Target: Metalloregulator ArsR/SmtB family transcription factor, from Pseudomonadota

Target sequence: MDKLDTINTLDALAQESRLDIFRLLVEKGPEGLMMGAIGERLGLPHATLSFHLDKLRQSGLIKYEKQGRAAIYRANYDALVGAIRYLSENCCKESHMSCRIEIKDKNCC

Starting nanobody, the first working design: EVQLLESGGGLVQPGGSLRLSCAASGRTIEDFDMAWFRQAPGKERELVSEIDIFGLIFYADSVKGRFTISRDNSKNTLYLQMNSLKPEDTAVYYCNAADDYIPDQPEYWGQGTLVTVSS

Here is the predicted structure of the unmutated complex.
């Protein structure tokens, strides 16, 4: 993940509803949720929810897959991990120290 | 609820073109995943094309490159431009709206418009 991709990822999370949506999908895990279930859980109206889902989708932080006519939304954990790794890489390099921020399991649910 | 009314079907020669319209009333089509389905005699109804609430478009392989789905939100109308028509495209064409916000995801259907491609 490069600098511009990291900026776009962070920008997508810098809004209360989008942060809540992303965290809900992270907690749900690989099963995902339909849009109506997200709206019910978060109390978000349709137009607000669809606007924010589109912003998260464009950033790569969420994906959806169609099962028939239903869209199942999931967090893209690899996009989050990529942004965190960019922010923390080379930690303390110029202080002659080595520190690491680790995210242990790429496929954890 | 939304009501859907198709028009623009007819008889056309192979290689010809038709433009189908689906006028919606009751609710704005912006709130739905909008689609065209078709059903040929003796066959199951099949998805032809879809435009979702984000504007992402799907085409069935059999129509890709020949058909174009679009919508005009100011007229609350869905379109299907059908070019290079083949006899295999003969079917009743249905407009469909799926409300992805409602948990049971209700679908609404028009009554259909007949397209016949024949010499």
């Amino acid at each position: 993940m490069d600098k511009l991709d990291t900026i776009n990822t962070l920008d997508a999370l810098a809004q209360e509803s989008r942060l809540d949506i992303f965290r809900l999908l992270v907690e749900k895990g690989p099963e995902g949720l339909m849009m109506g279930a997200i709206g019910e859980r978060l109390g978000l109206p349709h137009a607000t929810l669809s606007f924010h889902l589109d912003k998260l989708r464009q950033s790569g932080l969420i994906k959806y897959e169609k099962q028939g006519r239903a869209a199942i939304y999931r967090a893209n954990y690899d996009a989050l991990v990529g942004a965190i790794r960019y922010l923390s890489e080379n930690c303390c390099k110029e202080s002659h120290m080595s520190c690491r921020i680790e995210i242990k399991d790429k496929n954890c649910c | 609820e939304v009501q859907l009314l198709e028009s623009g079907g007819g008889l056309v020669q192979p290689g010809g073109s038709l433009r189908l319209s689906c006028a919606a009333s009751g609710r704005t089509i912006e709130d739905f995943d909008m689609a065209w389905f078709r059903q040929a005699p003796g066959k199951e109804r099949e998805l032809v094309s879809e435009i979702d609430i984000f504007g992402l478009i799907f085409y069935a392989d059999s129509v890709k490159g020949r058909f174009t789905i679009s919508r005009d939100n100011s007229k609350n109308t869905l379109y299907l431009q059908m070019n290079s028509l083949k006899p295999e495209d003969t079917a009743v064409y249905y407009c469909n709206a799926a409300d992805d916000y409602i948990p049971d995801q209700p679908e609404y259907w028009g009554q259909g418009t007949l397209v016949t491609v024949s010499s």

The structures below are computed models, and every shift in binding is a prediction that no experiment has checked.

## Trial 1: position 105

Report the expected binding outcome of proline in place of Gln105, in CDR3, relative to the working design.

It is likely impaired, so the working design stays as it is. Gln105 lies against the target's Met34 and Ala70. The candidate's proline isn't placed reliably enough for its contacts to be read. Proline is more compact than glutamine and stiffens the backbone, which may disturb this contact.

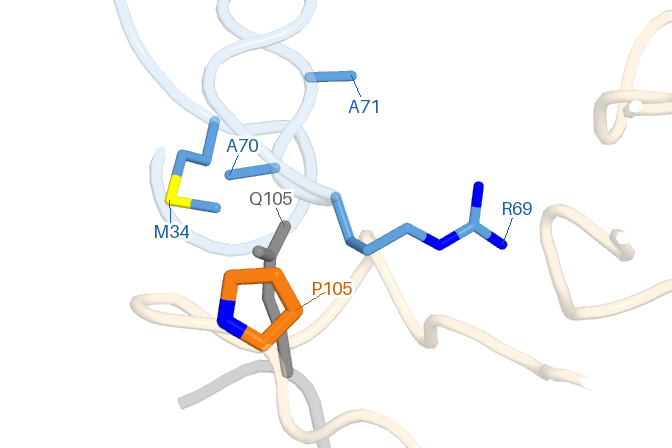
Proline (orange) in place of Gln105 (gray), near the target's Met34, Arg69, Ala70 and Ala71 (blue). Throughout, dashed lines are the polar contacts of just the one model drawn; the text counts only contacts that most of the models share.

## Trial 2: position 100

What is the likely effect of glutamine in place of Asp100, in CDR3?

Likely no real change, and the replacement is not kept. Asp100 only grazes the target's Met35, Gly36, Ala71 and Tyr73. Gln100 forms a backbone-to-backbone hydrogen bond with Gly36, and its side chain bonds to the backbone of Arg69. Nearby, the binder's Tyr101 gains a hydrogen bond to Ser50 but loses its bond to the backbone of Leu44 and its contact with Leu49, while Leu56 loses Tyr64. The gains and losses may offset each other.

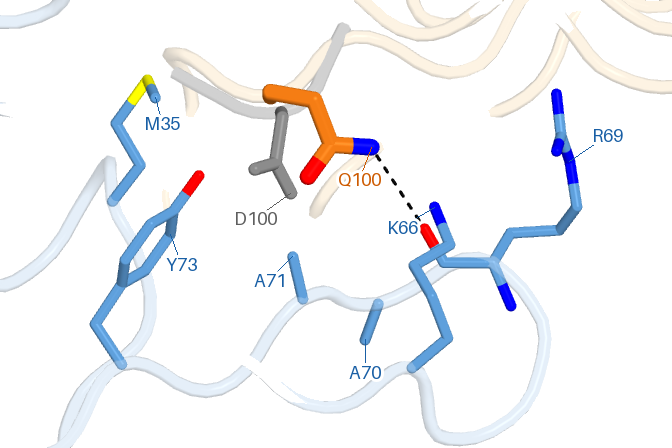
Glutamine in place of Asp100, near the target's Met35, Lys66, Arg69, Ala70, Ala71 and Tyr73.

## Trial 3: positions 52, 54, 96 and 105

What happens to affinity for the target when threonine in place of Asp52, proline in place of Phe54, leucine in place of Asn96 and leucine in place of Gln105 are introduced together?

Affinity is predicted to fall a long way, and the working design is unchanged. In CDR2, Asp52 hydrogen-bonds to the target's Tyr64, and Phe54 lies against Asp54, Arg57, Tyr64 and Tyr73. In CDR3, Asn96 hydrogen-bonds to Arg69, and Gln105 touches Met34 and Ala70. None of the new side chains has a dependable position. Losing the aromatic ring at 54 may matter, but four replacements at once leave the blame unassigned.

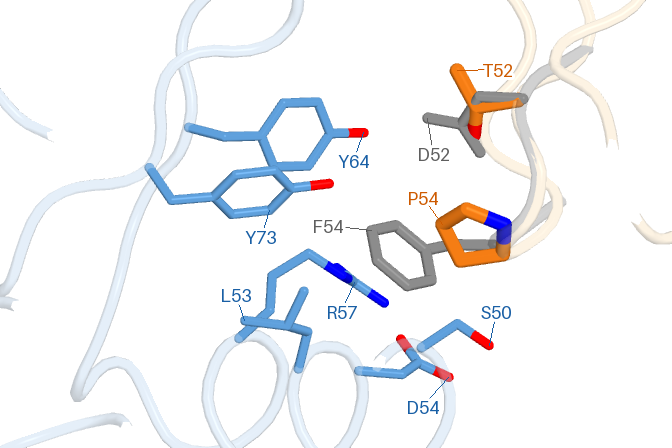
Proline in place of Phe54 and threonine in place of Asp52, laid onto the earlier design's pose, near the target's Ser50, Leu53, Asp54, Arg57, Tyr64 and Tyr73.

## Trial 4: position 103

Rate lysine in place of Pro103, in CDR3, as a modification to the binder's binding.

Harmful, most likely; Pro103 remains. It makes only slight contact with the target's Met34 and Gly36, and the model gives no trustworthy position for the lysine. One plausible reason is that a long, charged side chain suits these nonpolar neighbors poorly.

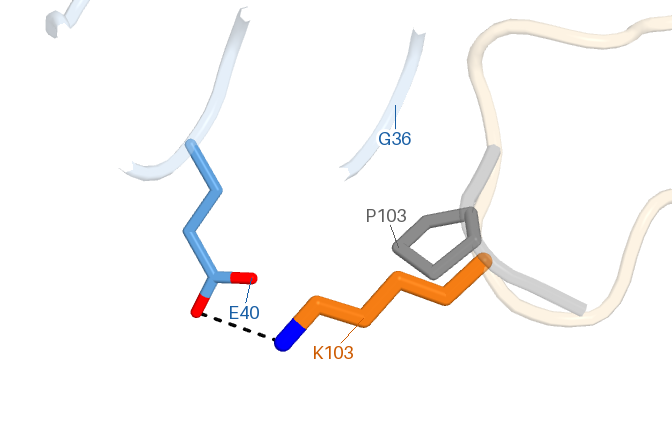
Lysine in place of Pro103, near the target's Gly36 and Glu40.

## Trial 5: positions 28, 100, 103 and 104

With proline in place of Thr28, glutamine in place of Asp100, leucine in place of Pro103 and glutamate in place of Asp104, is the candidate going to bind the target worse?

No, better, by prediction, and all four replacements are carried forward. Position 28, in CDR1, and position 104, in CDR3, have no steady target contact before or after. In CDR3, Gln100 makes the two hydrogen bonds seen in Trial 2 and now also lies against the target's Met35. Leu103 rests on Gly36 and Ala37, where Pro103 made only slight contact. Tyr101 turns from the backbone of Leu44 to Ser50. Leucine's larger nonpolar surface may help, though the set doesn't isolate it.

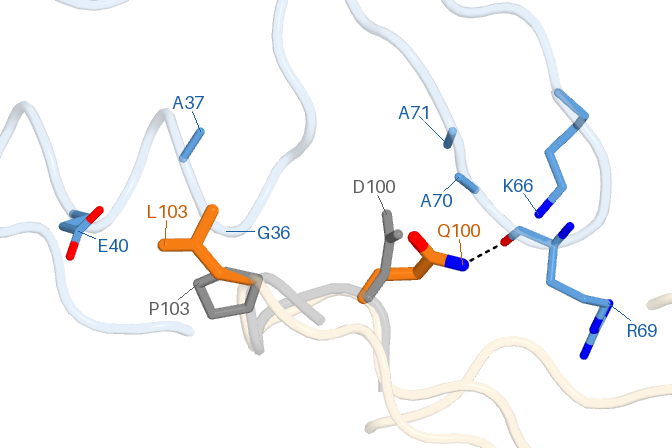
Glutamine in place of Asp100 and leucine in place of Pro103, near the target's Gly36, Ala37, Glu40, Lys66, Arg69, Ala70 and Ala71.

## Trial 6: position 96

Which direction does binding move with aspartate in place of Asn96, in CDR3?

Nowhere, by prediction; it stays flat, and Asn96 is retained. Asn96 hydrogen-bonds to the target's Arg69, and Asp96 forms a salt bridge with the same residue. The added charge may bring little because Arg69 already has an acidic partner in the binder's Glu50.

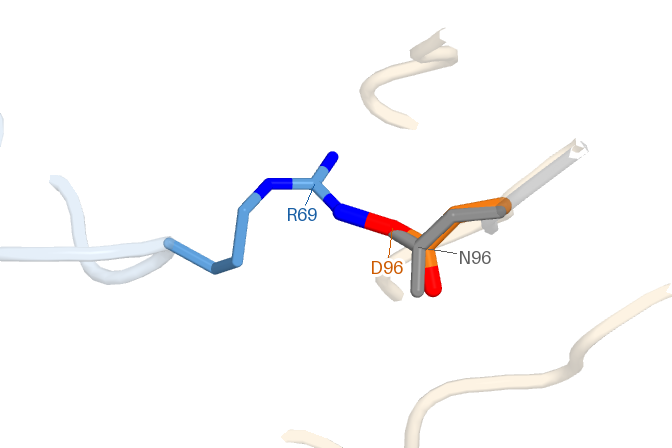
Aspartate in place of Asn96, beside the target's Arg69.

## Trial 7: positions 35, 54 and 101

Report the expected binding outcome of glycine in place of Ala35, isoleucine in place of Phe54 and lysine in place of Tyr101, relative to the working design.

It is likely much impaired, and none of the three is adopted. Ala35, in CDR1, only grazes the target's Arg69. Phe54 lies against Leu53, Asp54, Arg57, Tyr64 and Tyr73, while Tyr101 touches Met35, His46 and Ser50 and hydrogen-bonds to Ser50. The new contacts can't be read with confidence. Two aromatic rings disappear together, a likely cost, but their shares can't be separated.

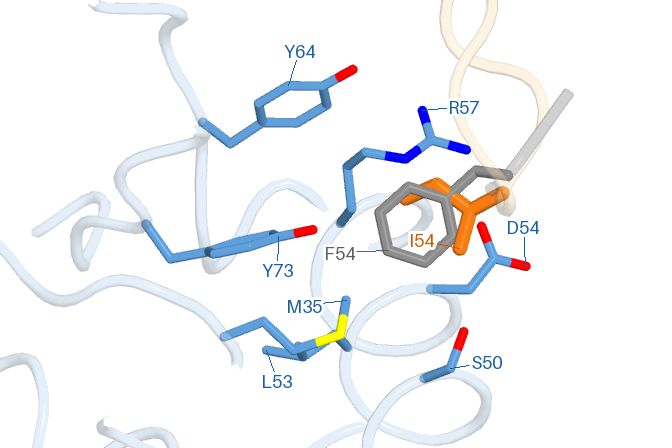
Isoleucine in place of Phe54, near the target's Met35, Ser50, Leu53, Asp54, Arg57, Tyr64 and Tyr73.

## Trial 8: positions 33, 96 and 102

What is the likely effect of tyrosine in place of Asp33, threonine in place of Asn96 and glutamate in place of Ile102?

Likely a large loss in binding, so the working design stands. Asp33, in CDR1, forms a salt bridge with the target's Lys66, and its backbone hydrogen-bonds to Arg69. Asn96 also bonds to Arg69, while Ile102, in CDR3, just brushes Gly36. The candidate's own contacts are too uncertain to describe. Tyrosine has no negative charge to offer Lys66, which may contribute, but the trial can't single out one replacement.

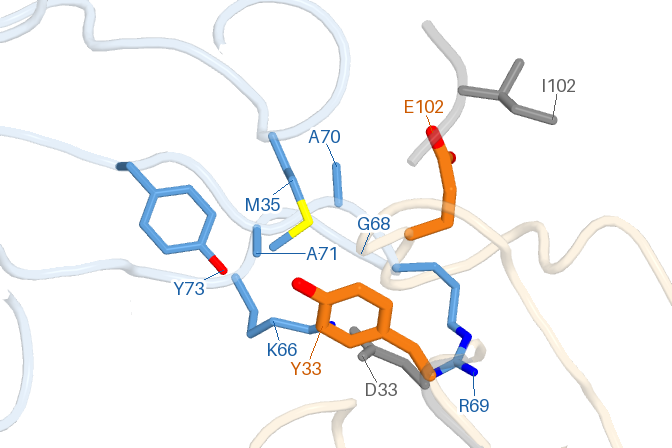
Tyrosine in place of Asp33 and glutamate in place of Ile102, laid onto the earlier design's pose, near the target's Met35, Lys66, Gly68, Arg69, Ala70, Ala71 and Tyr73.

## Trial 9: position 101

What happens to affinity for the target when glutamine in place of Tyr101 is introduced into the binder?

Affinity is predicted to fall, and Tyr101 stays. Gln101 still touches the target's Met35 and His46 but loses both the contact and the hydrogen bond with Ser50. Elsewhere, the binder's Glu107 gains a salt bridge with Arg69, which evidently doesn't compensate in the prediction. Glutamine lacks tyrosine's broad aromatic ring, a probable part of the cost.

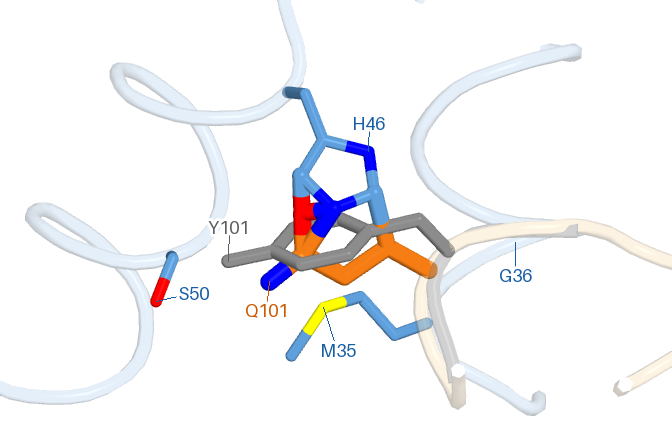
Glutamine in place of Tyr101, near the target's Met35, Gly36, His46 and Ser50.

## Trial 10: position 98

Rate glutamate in place of Ala98, in CDR3, as a modification to the binder's binding.

Harmful, most likely, and Ala98 is kept. This is a surprise on contacts alone: Ala98 lies against the target's Arg69, and Glu98 keeps that contact while adding a salt bridge. Glu107 gains one with Arg69 too. The contacts don't explain the predicted loss.

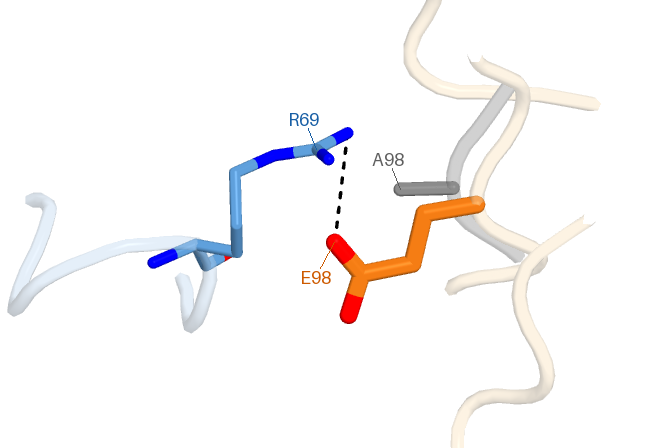
Glutamate in place of Ala98, beside the target's Arg69.

## Trial 11: position 101

With arginine in place of Tyr101, is the candidate going to bind the target worse?

Yes, worse, according to the prediction, and the tyrosine remains. Arg101 holds on to the target's Met35 and His46 but loses Ser50, both as a contact and as a hydrogen-bond partner. As with glutamine, the aromatic ring is gone; arginine's length and charge don't appear to replace it.

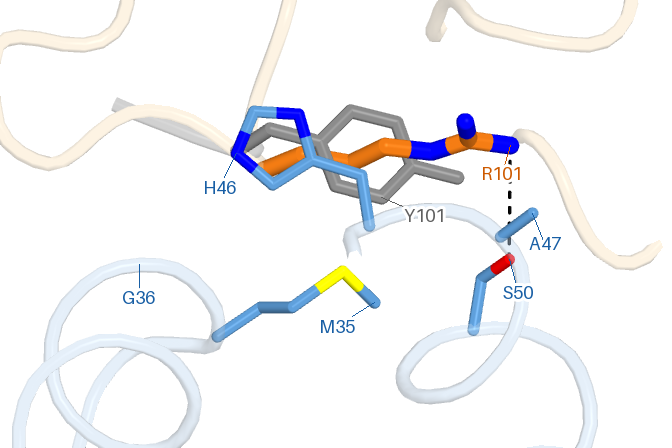
Arginine in place of Tyr101, near the target's Met35, Gly36, His46, Ala47 and Ser50.

## Trial 12: position 102

Which direction does binding move with proline in place of Ile102?

Upward, by prediction, and Pro102 joins the working design. Its own contact hardly differs: like Ile102, it only skims the target's Gly36. The neighboring Tyr101 changes more, gaining a backbone-to-backbone hydrogen bond with Gly36, a side-chain bond to the backbone of Leu44 and contact with Pro45, while giving up Ser50. Proline's stiffer backbone may favor this arrangement.

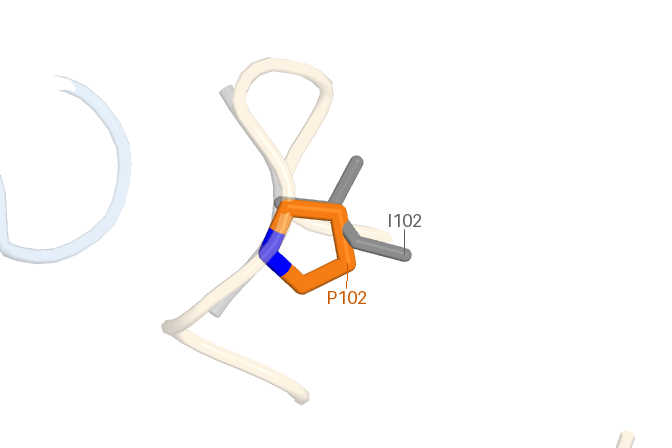
Proline in place of Ile102, with no target residue close enough to be drawn.

## Trial 13: positions 33, 53, 56 and 101

Report the expected binding outcome of threonine in place of Asp33, leucine in place of Ile53, methionine in place of Leu56 and tryptophan in place of Tyr101, relative to the working design.

It is likely far weaker, and the working design is untouched. Asp33 pairs with the target's Lys66. In CDR2, Ile53 lies against Met35, and Leu56 against Arg57 and Tyr64. Tyr101 touches Met35, Pro45, His46 and Leu49, besides its hydrogen bonds to Gly36 and Leu44. The replacements have no reliable placement. Threonine's lack of charge opposite Lys66 is one possible cause among four.

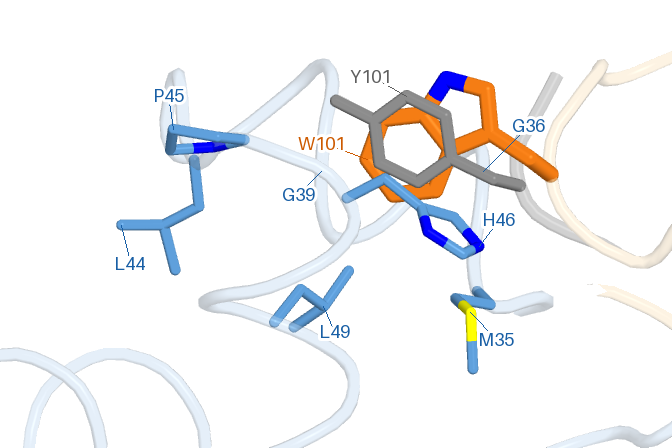
Tryptophan in place of Tyr101, near the target's Met35, Gly36, Gly39, Leu44, Pro45, His46 and Leu49.

## Trial 14: position 100

What is the likely effect of asparagine in place of Gln100?

Likely a large loss in binding, so Gln100 stays. Its side chain touches the target's Met35 and hydrogen-bonds to the backbones of Arg69 and Ala71. Asn100 loses all of this, keeping only the backbone-to-backbone bond with Gly36. Tyr101 shifts as well, gaining contact with Gly36 and Gly39 but losing its backbone bond with Gly36 and its contact with Pro45. Asparagine's shorter side chain probably can't reach as far.

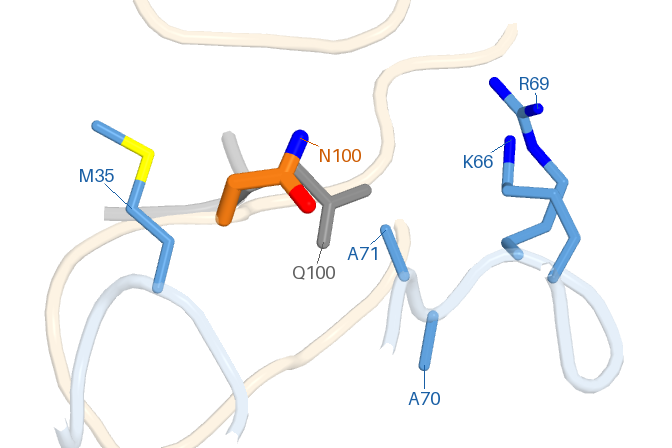
Asparagine in place of Gln100, near the target's Met35, Lys66, Arg69, Ala70 and Ala71.

## Trial 15: positions 33, 52 and 54

What happens to affinity for the target when glycine in place of Asp33, asparagine in place of Asp52 and glycine in place of Phe54 are introduced together?

Affinity is predicted to fall sharply, and all three are set aside. The originals supply a salt bridge to the target's Lys66, a hydrogen bond to Tyr64, and a ring against Leu53, Asp54, Arg57, Tyr64 and Tyr73. The new contacts are unresolved. Glycine offers neither a charge at 33 nor a ring at 54, a likely but undivided cost.

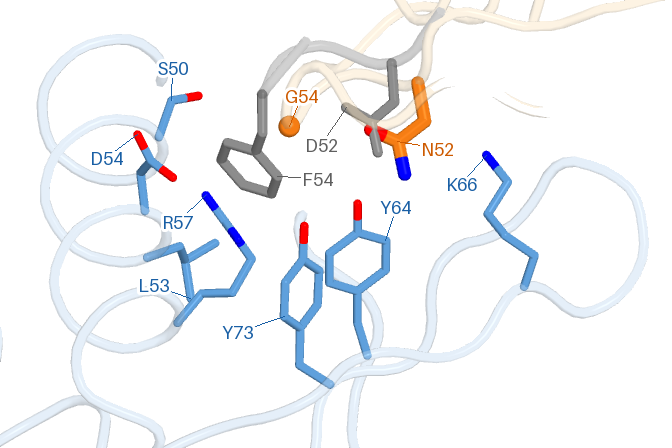
Glycine in place of Phe54 and asparagine in place of Asp52, laid onto the earlier design's pose, near the target's Ser50, Leu53, Asp54, Arg57, Tyr64, Lys66 and Tyr73.

## Trial 16: positions 27, 54, 98 and 99

Rate lysine in place of Arg27, isoleucine in place of Phe54, leucine in place of Ala98 and alanine in place of Asp99 as a modification to the binder's binding.

Very harmful, most likely, and the working design holds. Ile54 keeps only Tyr64 of the five target residues Phe54 touches. Leu98 still lies against Arg69, Ala99 loses a slight CDR3 contact with His46, and position 27, in CDR1, has no steady contact either way. Hydrogen bonds from Asp33, Gln100 and Tyr101 to the target also vanish. Isoleucine's smaller, nonaromatic side chain may explain part of the fall.

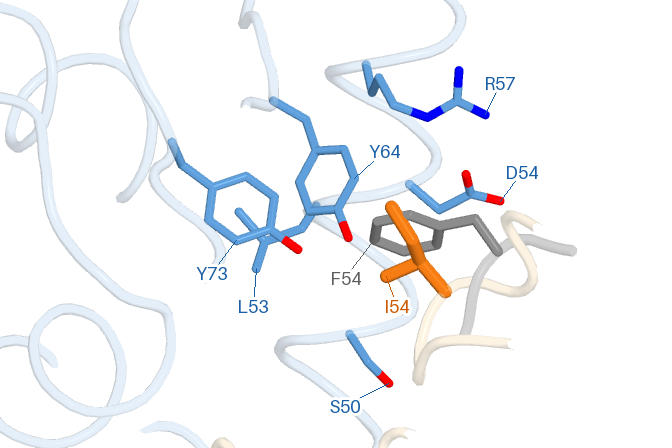
Isoleucine in place of Phe54, near the target's Ser50, Leu53, Asp54, Arg57, Tyr64 and Tyr73.

## Trial 17: positions 30, 58 and 98

With serine in place of Glu30, isoleucine in place of Phe58 and leucine in place of Ala98, is the candidate going to bind the target worse?

No, better, by prediction, and all three are carried forward. Position 30, in CDR1, and position 58, in CDR2, have no steady target contact before or after, and Leu98 rests on the target's Arg69 as Ala98 does. The other changes are losses: Asp33's backbone bond to Arg69, Gln105's contact with Met34 and Glu107's contact with Arg69. The contacts leave the gain unexplained.

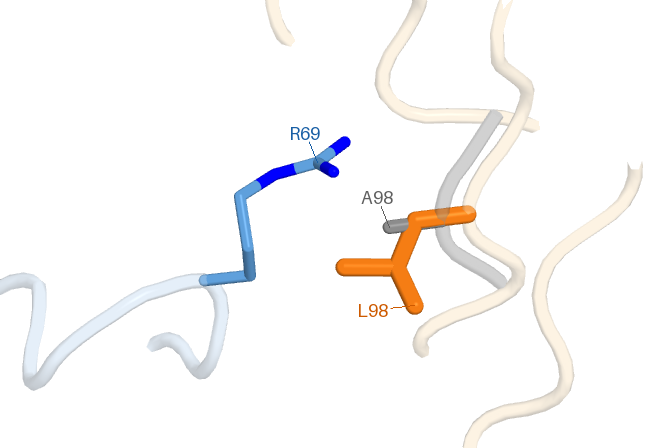
Leucine in place of Ala98, beside the target's Arg69.

## What this target wants from a binder

The last candidate is the best design overall, predicted to bind far better than the start, with moderate confidence in its modelled interface.

Final sequence: EVQLLESGGGLVQPGGSLRLSCAASGRPISDFDMAWFRQAPGKERELVSEIDIFGLIIYADSVKGRFTISRDNSKNTLYLQMNSLKPEDTAVYYCNALDQYPLEQPEYWGQGTLVTVSS

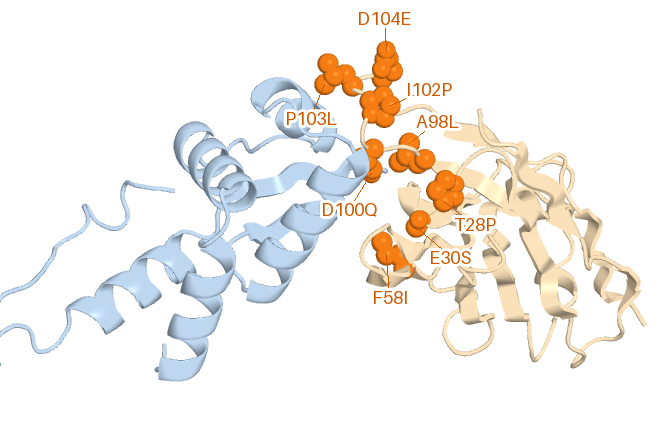
The whole final complex, target pale blue and binder pale orange, with the side chains that differ from the start as orange spheres.

The predictions favor acidic side chains facing the target's basic Lys66 and Arg69. Asp33 and Glu50 fill that role, though Glu50 is never varied, and Asp33 is replaced only within groups that fall sharply. More acid isn't automatically better: aspartate at 96 changes little, and glutamate at 98 is predicted to hurt.

Position 54 appears to want a large aromatic ring against Leu53, Arg57, Tyr64 and Tyr73. Proline, isoleucine and glycine there all accompany large predicted losses, but always alongside other replacements. Asp52, bonded to Tyr64, carries the same caveat.

Position 101 favors tyrosine near Pro45, His46 and Leu49. Glutamine and arginine each do worse alone; lysine and tryptophan fail only in groups. Position 100 favors glutamine, long enough to reach Met35 and the backbone of Arg69, over the shorter asparagine.

Near Gly36 and Ala37, the predictions favor proline at 102 and disfavor lysine at 103. Leucine at 103 looks promising, but arrives in a group. So does leucine at 98, which appears in one group that gains and one that falls. Proline at 105 is best avoided.